Researcher: The target is a lipocalin-like domain-containing protein from Sordariomycetidae.

Target sequence: MVNITGIWNLVSFNIYVNGTSVRQPNGPNPLGKAVIMPQYISFHITTPESAVPLPNETRWRNGADHDIAEIARPFVSYCGRWTAAYLGEQLQLTTAIDVSLDPSWKQRPQRRNVSFVEENGRTYMLLMPVSSLAPTNPGEVSVLKWEKEIS

Starting minibinder: SKIKVEDLTPEQIEKMDPAEQMKVAFRLISLGAKKIANGTMTLEELLKKMPENLREFVKDIFKGAQ

The predicted pose of the binder on its target:
Amino acid sequence: MVNITGIWNLVSFNIYVNGTSVRQPNGPNPLGKAVIMPQYISFHITTPESAVPLPNETRWRNGADHDIAEIARPFVSYCGRWTAAYLGEQLQLTTAIDVSLDPSWKQRPQRRNVSFVEENGRTYMLLMPVSSLAPTNPGEVSVLKWEKEIS
Amino acid sequence: SKIKVEDLTPEQIEKMDPAEQMKVAFRLISLGAKKIANGTMTLEELLKKMPENLREFVKDIFKGAQ
Repeated sequence: MVNITGIWNLVSFNIYVNGTSVRQPNGPNPLGKAVIMPQYISFHITTPESAVPLPNETRWRNGADHDIAEIARPFVSYCGRWTAAYLGEQLQLTTAIDVSLDPSWKQRPQRRNVSFVEENGRTYMLLMPVSSLAPTNPGEVSVLKWEKEIS
Repeated sequence: SKIKVEDLTPEQIEKMDPAEQMKVAFRLISLGAKKIANGTMTLEELLKKMPENLREFVKDIFKGAQ
């Protein structure tokens, strides 16, 4: 079993067309944490703007509908059991979803191509989703860059 | 054909469908990053393996890794 275990922090989330970043779904400074255990994985991603508490100590569940939507829309959250295997020369991570903010993700396994970058004593994991259920413009490719937390 | 990804020319990559080009670049980054980390390759050398349209992607991946 290929070892991707650890705690990972999101560095960037870009959507590319023909090699050029055309959108950053969570902005230039996304917030994200991945917790990967030997057989279980949990991912959480949002934007800094959505991570700001509502005024007057209002709990987000008590907020207006538009405030709730602004907190929830940028949030990606899912967990499940994972496996990783080579498909040819490409390492591929497959996750069977147990719980996801987007319920459509439970309908089929979520697959990501995986690459590693090692620089200056730091380990980065690149994830490229390849089984997205959402229709997108042709030629769009998402890439997430994760940095391993140094213990 | 058993053409290894590291043996592809920028011209061969450029002829691929855009999504396949990104997959090839993704693999080349993984291979090149190990060599850059151990000092046997420079980022400029890795960029030269790419068609011009993919060089921004590669730079984005290595941005902030200093």

Modeller: All structures and effects on binding here are computed predictions, not measurements.

Researcher: The first mutant has leucine in place of the binder's Ala65, a loop residue against the target's Glu119 and Tyr124. Does that tend to improve or spoil binding?

Modeller: It seems to do neither in the prediction. Leucine also reaches the target's Val117 and Lys145, to no evident benefit, so the starting design remains the current lead.

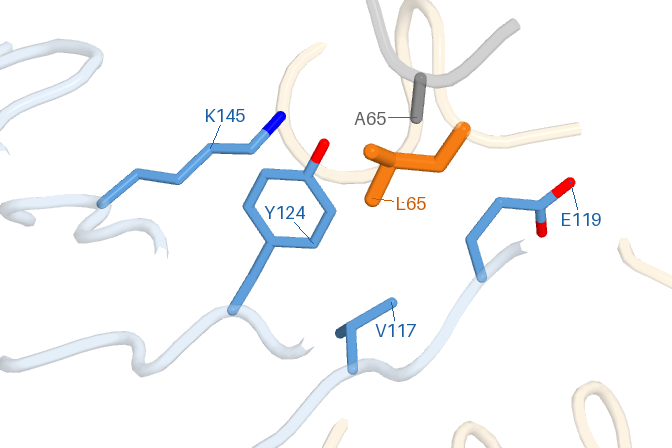
Leucine in place of Ala65 near the target's Val117, Glu119, Tyr124 and Lys145, with the old side chain gray, the new orange and the target blue. The close-ups each come from a single predicted structure, whose polar contacts are dashed; a bond that most other predictions lack is treated as absent in the text.

Researcher: Take serine in place of Thr9 and proline in place of Lys63, both in binder loops. Thr9 has no lasting target contact, and Lys63 grazes the target's Lys145. Which way does affinity move?

Modeller: Upward, as predicted, making this the current lead. Ser9 stays clear of the target, while Pro63 brushes its Glu119 and Lys145. Removing a positive charge near Lys145 or stiffening the loop might help, but neither substitution is isolated.

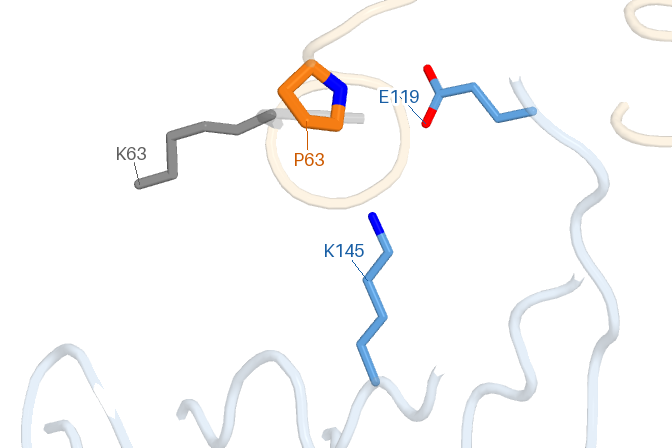
Proline in place of Lys63, with the target's Glu119 and Lys145.

Researcher: Consider tyrosine in place of Ala19 in the binder's second helix, with histidine in place of Asn53 and tyrosine in place of Phe57 in its fourth. On the target, Ala19 skims Val141, Asn53 hydrogen-bonds to Asn18, and Phe57 rests on Tyr16 and Val143. Is association disrupted?

Modeller: No, predicted association is essentially unaffected, and the current lead stays. Tyr19 lies against Val141, His53 keeps the hydrogen bond, and Tyr57 keeps both partners while adding the target's Gly19. Preserving a polar group at 53 and a ring at 57 may explain the tolerance.

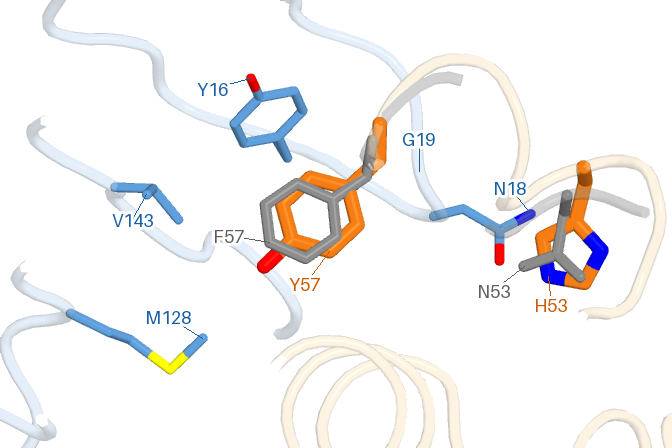
Tyrosine in place of Phe57 and histidine in place of Asn53, near the target's Tyr16, Asn18, Gly19 and Val143.

Researcher: What follows from tyrosine in place of Phe26, glycine in place of Asp60 and leucine in place of Pro63? Phe26, in the second helix, nestles among the target's Gln90, Asn113, Val114, Ser115, Leu126 and Met128. Asp60, in the fourth, hydrogen-bonds to the target's Tyr16, and Pro63 brushes its Glu119 and Lys145.

Modeller: Predicted binding becomes much weaker, with no reliable placement of the binder. A hydroxyl may fit poorly in Phe26's niche, and glycine gives up a hydrogen-bonding side chain and can loosen a helix, but the blame cannot be divided.

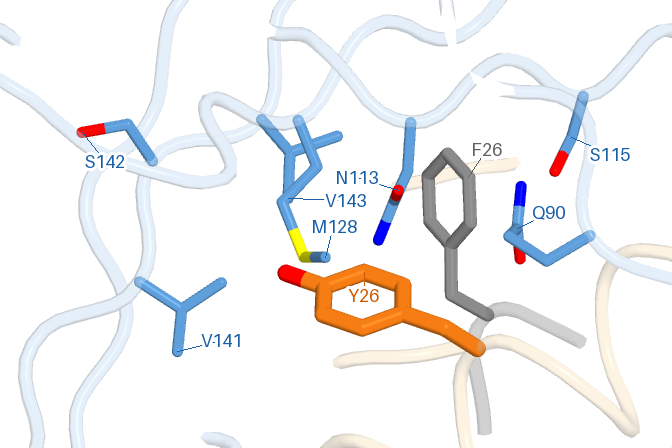
Tyrosine in place of Phe26, among target residues including Gln90, Asn113, Ser115 and Met128.

Researcher: Are methionine in place of Phe26, valine in place of Glu56 and lysine in place of Phe57 harmful or helpful? The rings occupy those same sites, and Glu56, in the fourth helix, touches and hydrogen-bonds to the target's Thr20.

Modeller: Very harmful in the prediction, which yields no trustworthy complex. Losing both rings and bringing a charge to the nonpolar Val143 is a plausible cause.

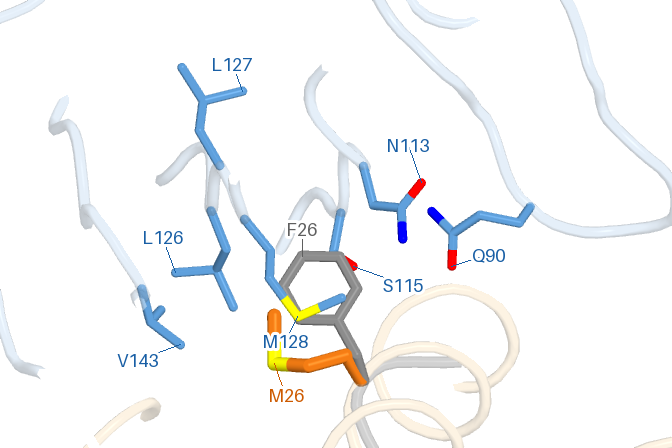
Methionine in place of Phe26, near the target's Ser115, Leu126 and Met128.

Researcher: Do histidine in place of Arg27, isoleucine in place of Ala33 and aspartate in place of Glu56 improve or spoil binding? From the second helix, Arg27 meets the target's Gln90 and Ala33 its Val117, while Glu56 bonds to its Thr20.

Modeller: They are predicted to spoil it badly, leaving the binder's position uncertain. Isoleucine may crowd a spot suited to alanine, though the two shortened side chains could also contribute.

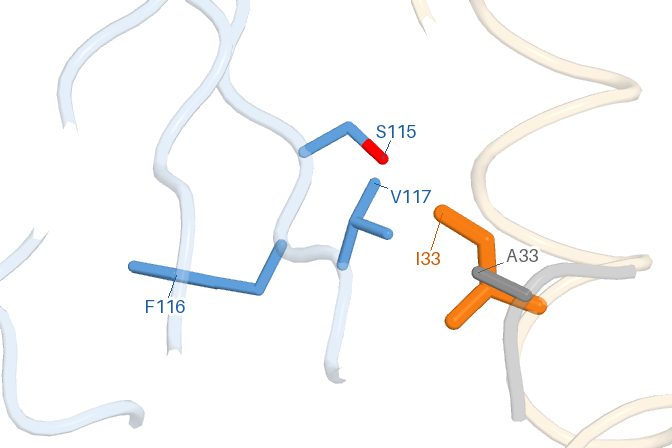
Isoleucine in place of Ala33, with the target's Ser115, Phe116 and Val117.

Researcher: Where does affinity go with lysine in place of Leu31 and tyrosine in place of Asp60? Leu31, in the second helix, just reaches the target's Glu89, and Asp60 bonds to its Tyr16.

Modeller: Sharply downward, by prediction. Lys31 forms a salt bridge with Glu89, and Tyr60 contacts the target's Ser12 and hydrogen-bonds to its Asn14. However, the Tyr16 bond disappears, as does the binder's Glu56 contact with Thr20. The new interactions apparently cannot replace what Asp60 or Leu31 provides.

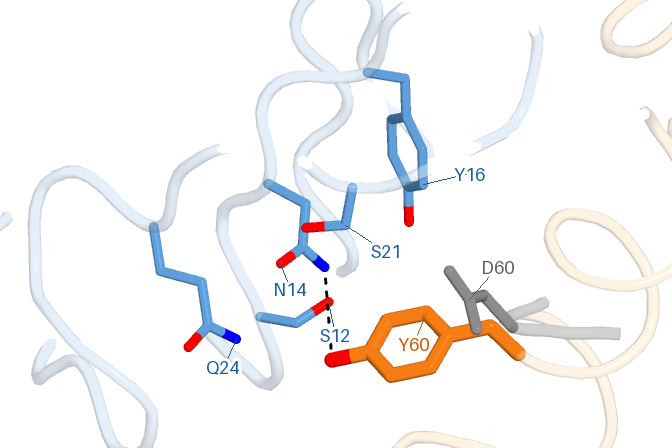
Tyrosine in place of Asp60, near the target's Ser12, Asn14 and Tyr16.

Researcher: Do serine in place of Pro18 and glutamine in place of Phe57 disrupt association? Pro18, in the second helix, lightly touches the target's Asn18, and Phe57 covers its Tyr16 and Val143.

Modeller: Yes, predicted association is severely disrupted, and no convincing arrangement emerges. Glutamine probably covers that patch poorly compared with a ring, although Ser18 may share responsibility.

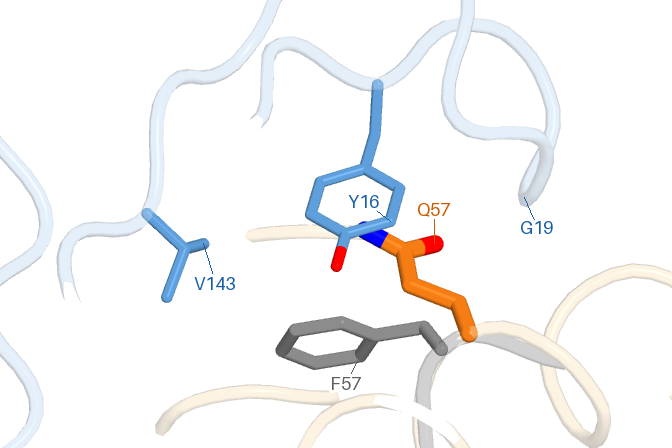
Glutamine in place of Phe57, with the target's Tyr16, Gly19 and Val143.

Researcher: What consequence does glycine in place of Glu56, the partner of the target's Thr20, have by itself?

Modeller: Practically none; predicted binding is unchanged, and the current lead stands. Gly56 merely skims the target's Gly19, so the Thr20 hydrogen bond looks dispensable.

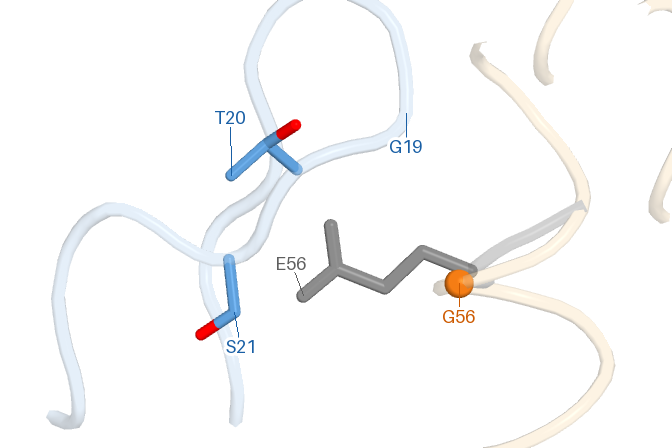
Glycine in place of Glu56, beside the target's Gly19, Thr20 and Ser21.

Researcher: Is leucine in place of Ala65 harmful or helpful in the current lead, where the alanine only grazes the target's Glu119?

Modeller: Roughly neutral in the prediction, and it is not kept. Leucine makes no persistent contact here, suggesting that this end of the binder contributes little.

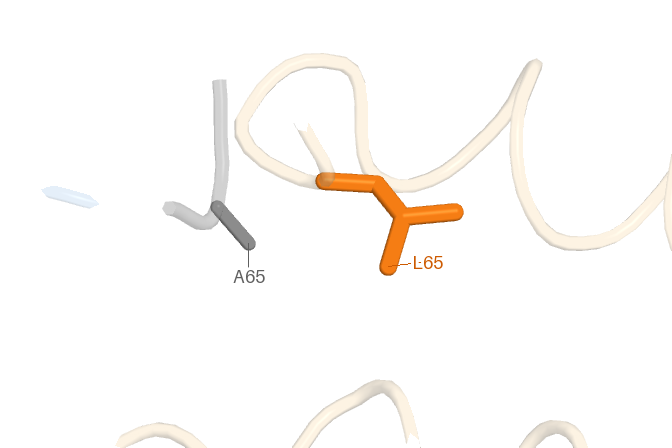
Leucine in place of Ala65, with the old binder overlaid on the new pose and no target residue near enough to draw.

Researcher: Does leucine in place of Asn53, which hydrogen-bonds to the target's Asn18, improve or spoil binding?

Modeller: It tends to spoil predicted binding. Leucine touches Asn18 but cannot hydrogen-bond through its side chain, and the binder's Glu56 slips off Thr20. Since the histidine mutant keeps the bond and holds level, position 53 probably prefers a polar partner for Asn18.

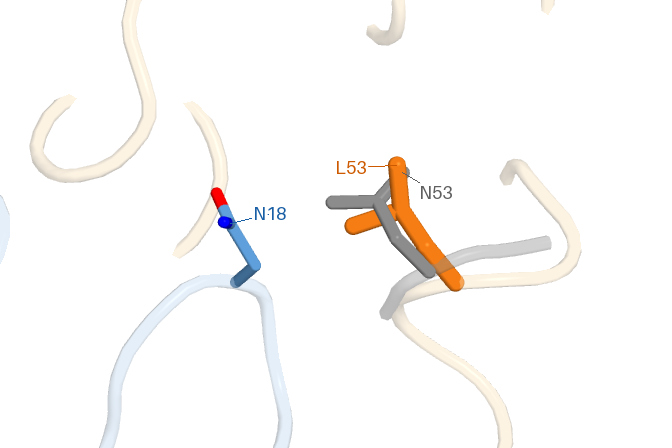
Leucine in place of Asn53, with the target's Asn18.

Researcher: Which direction does affinity take with histidine in place of Glu56, again at the target's Thr20?

Modeller: Predicted affinity stays put, and so does the current lead. Histidine makes only glancing contact with the target's Gly19 and Thr20, which again suggests a tolerant position.

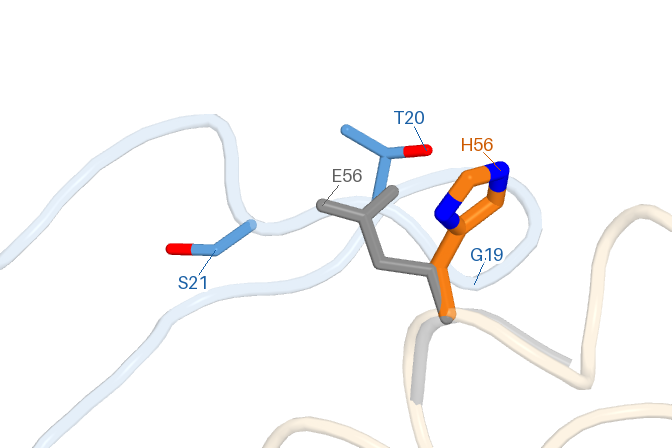
Histidine in place of Glu56, near the target's Gly19, Thr20 and Ser21.

Researcher: Do methionine in place of Ser30 and methionine in place of Glu56 disrupt association? Ser30, in the second helix, brushes the target's Ser115, and Glu56 bonds to its Thr20.

Modeller: Yes, association is predicted to suffer. Met30 presses against Ser115, while Met56 just reaches the target's Gly19. Given the tolerance at 56, bulk at 30 is the likelier cause, though it is not isolated.

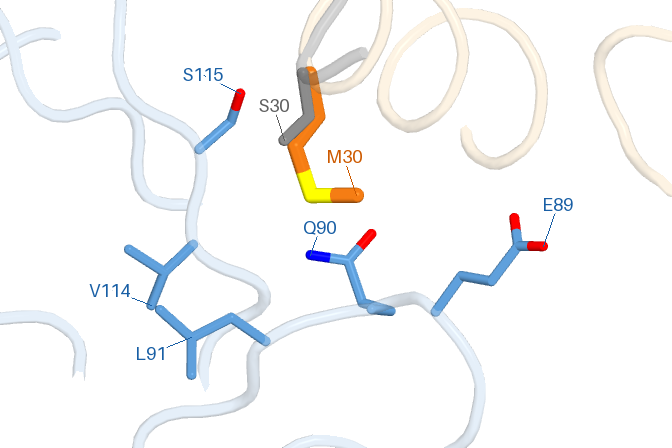
Methionine in place of Ser30, near the target's Glu89, Gln90, Val114 and Ser115.

Researcher: What does methionine in place of Leu54 do? That fourth-helix leucine makes faint contact with the target's Gly19.

Modeller: Predicted binding becomes stronger, and this mutant becomes the current lead. Met54 settles against the target's Asn18 and Gly19, and the binder's Glu56 gains a hydrogen bond to the backbone of the target's Ser21. The flexible, unbranched side chain probably follows this loop more closely.

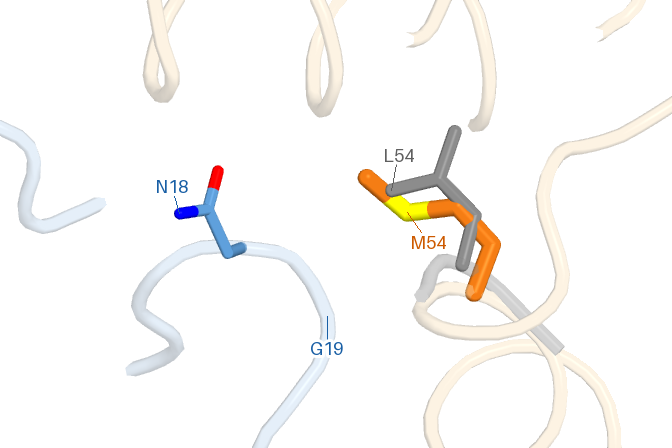
Methionine in place of Leu54, with the target's Asn18 and Gly19.

Researcher: Are leucine in place of Glu56, valine in place of Phe57 and proline in place of Asp60 harmful or helpful? On the target, Glu56 engages Thr20 and Ser21, and Asp60 bonds to Tyr16. Phe57 covers Tyr16, Gly19 and Val143, with a backbone hydrogen bond to Gly19.

Modeller: Strongly harmful, according to the prediction, with no dependable docking. Valine is probably too small to replace the ring, and proline may distort the helix while removing the Tyr16 bond.

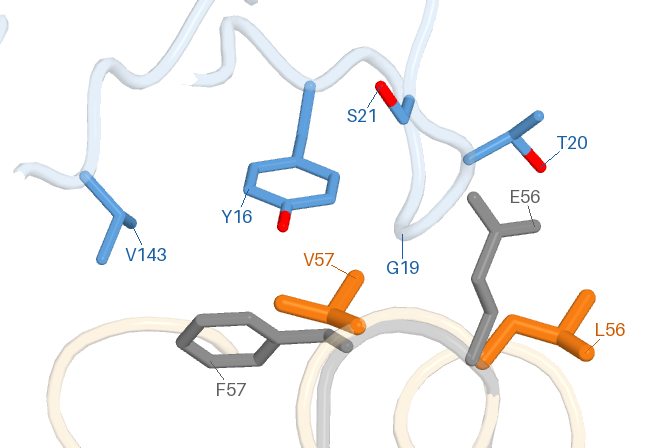
Valine in place of Phe57 and leucine in place of Glu56, near the target's Tyr16, Gly19, Thr20 and Val143.

Researcher: Do isoleucine in place of Phe26 and threonine in place of Ser30 improve or spoil binding? Phe26 fills its niche by the target's Leu126 and Met128, and Ser30 skims its Val114 and Ser115.

Modeller: They spoil predicted binding greatly. Of the ring's partners, Ile26 retains only Met128, while Thr30 grazes the target's Ser115 and Phe116. Other contacts shift, with the binder's Arg27 leaving the target's Gln90 for a salt bridge to Glu89. The underfilled niche seems the likeliest cause, though threonine may contribute.

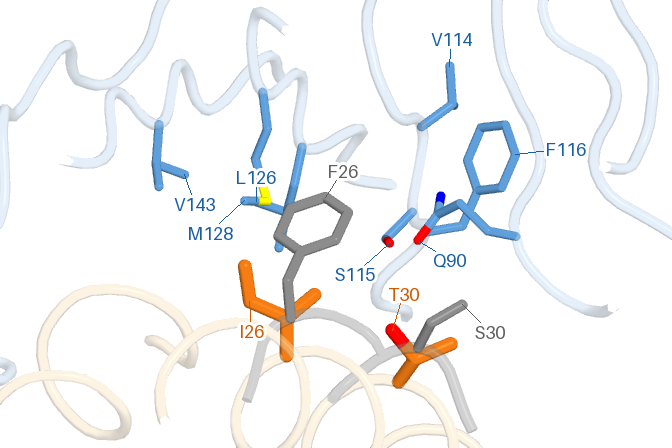
Isoleucine in place of Phe26 and threonine in place of Ser30, near the target's Ser115, Phe116, Leu126 and Met128.

Researcher: How does affinity move with valine in place of Ile3, valine in place of Ala19 and leucine in place of Ala65? Loop residues Ile3 and Ala65 have no stable target contact, and Ala19 lightly meets the target's Gly139 and Val141.

Modeller: Upward in the prediction, and all three enter the current lead. Val19 sits against Gly139 and Val141, Val3 stays away, and Leu65 brushes the target's Glu119. The binder's Arg27 also gains a salt bridge to Glu89. Closer nonpolar contact at 19 may help, but the tyrosine mutant shows no gain, and the credit cannot be assigned.

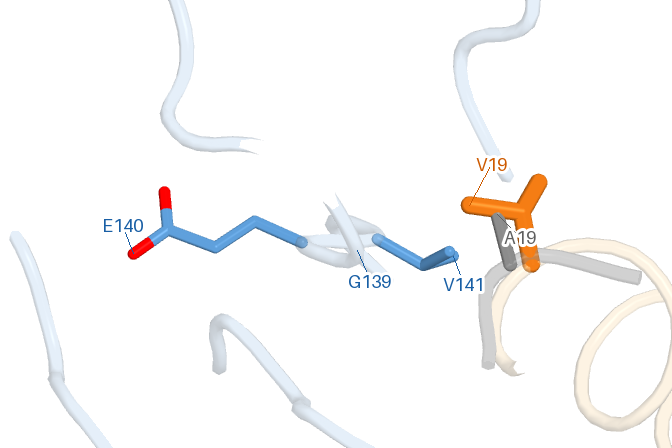
Valine in place of Ala19, with the target's Gly139, Glu140 and Val141.

Researcher: Do asparagine in place of Phe57 and serine in place of Asp60 disrupt association? Phe57 lies over the target's Tyr16, Gly19 and Val143, and Asp60 bonds to that tyrosine.

Modeller: Yes, predicted association is heavily disrupted, with no credible bound position. These small polar residues probably leave the patch uncovered and Tyr16 without its partner.

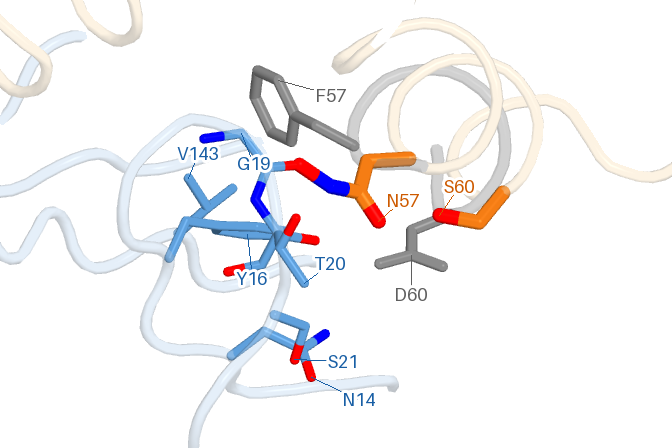
Asparagine in place of Phe57 and serine in place of Asp60, near the target's Asn14, Tyr16, Gly19 and Val143.

Researcher: Which design is best overall?

Modeller: The one carrying Val3, Ser9, Val19, Met54, Pro63 and Leu65. Its interface is confidently modelled, and its predicted binding far exceeds that of the starting design.

Final sequence: SKVKVEDLSPEQIEKMDPVEQMKVAFRLISLGAKKIANGTMTLEELLKKMPENMREFVKDIFPGLQ

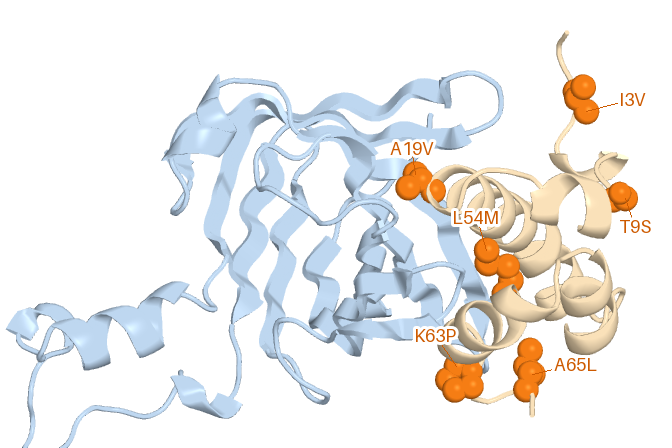
The final complex, with the target pale blue, the binder pale orange and side chains that differ from the start as orange spheres.

Researcher: What does this target want from a binder?

Modeller: The predictions favor two aromatic anchors on the binder: phenylalanine at 26, against the target's strands around Ser115, Leu126 and Met128, and phenylalanine or tyrosine at 57, over its Tyr16 and Val143. Around them, they favor aspartate at 60 for Tyr16, a hydrogen-bonding residue at 53 for Asn18, and methionine at 54 against Gly19. The best design also has Val19 and Met22 on the target's Val141, Arg27 paired with its Glu89, and Ile61 on its Leu126. Positions 56 and 65 appear forgiving.

They disfavor leucine at 53 and, from combined substitutions only, losing either ring, replacing Asp60 or enlarging Ser30 or Ala33. Extra contacts alone do not ensure better predicted binding, especially when an anchor is given up.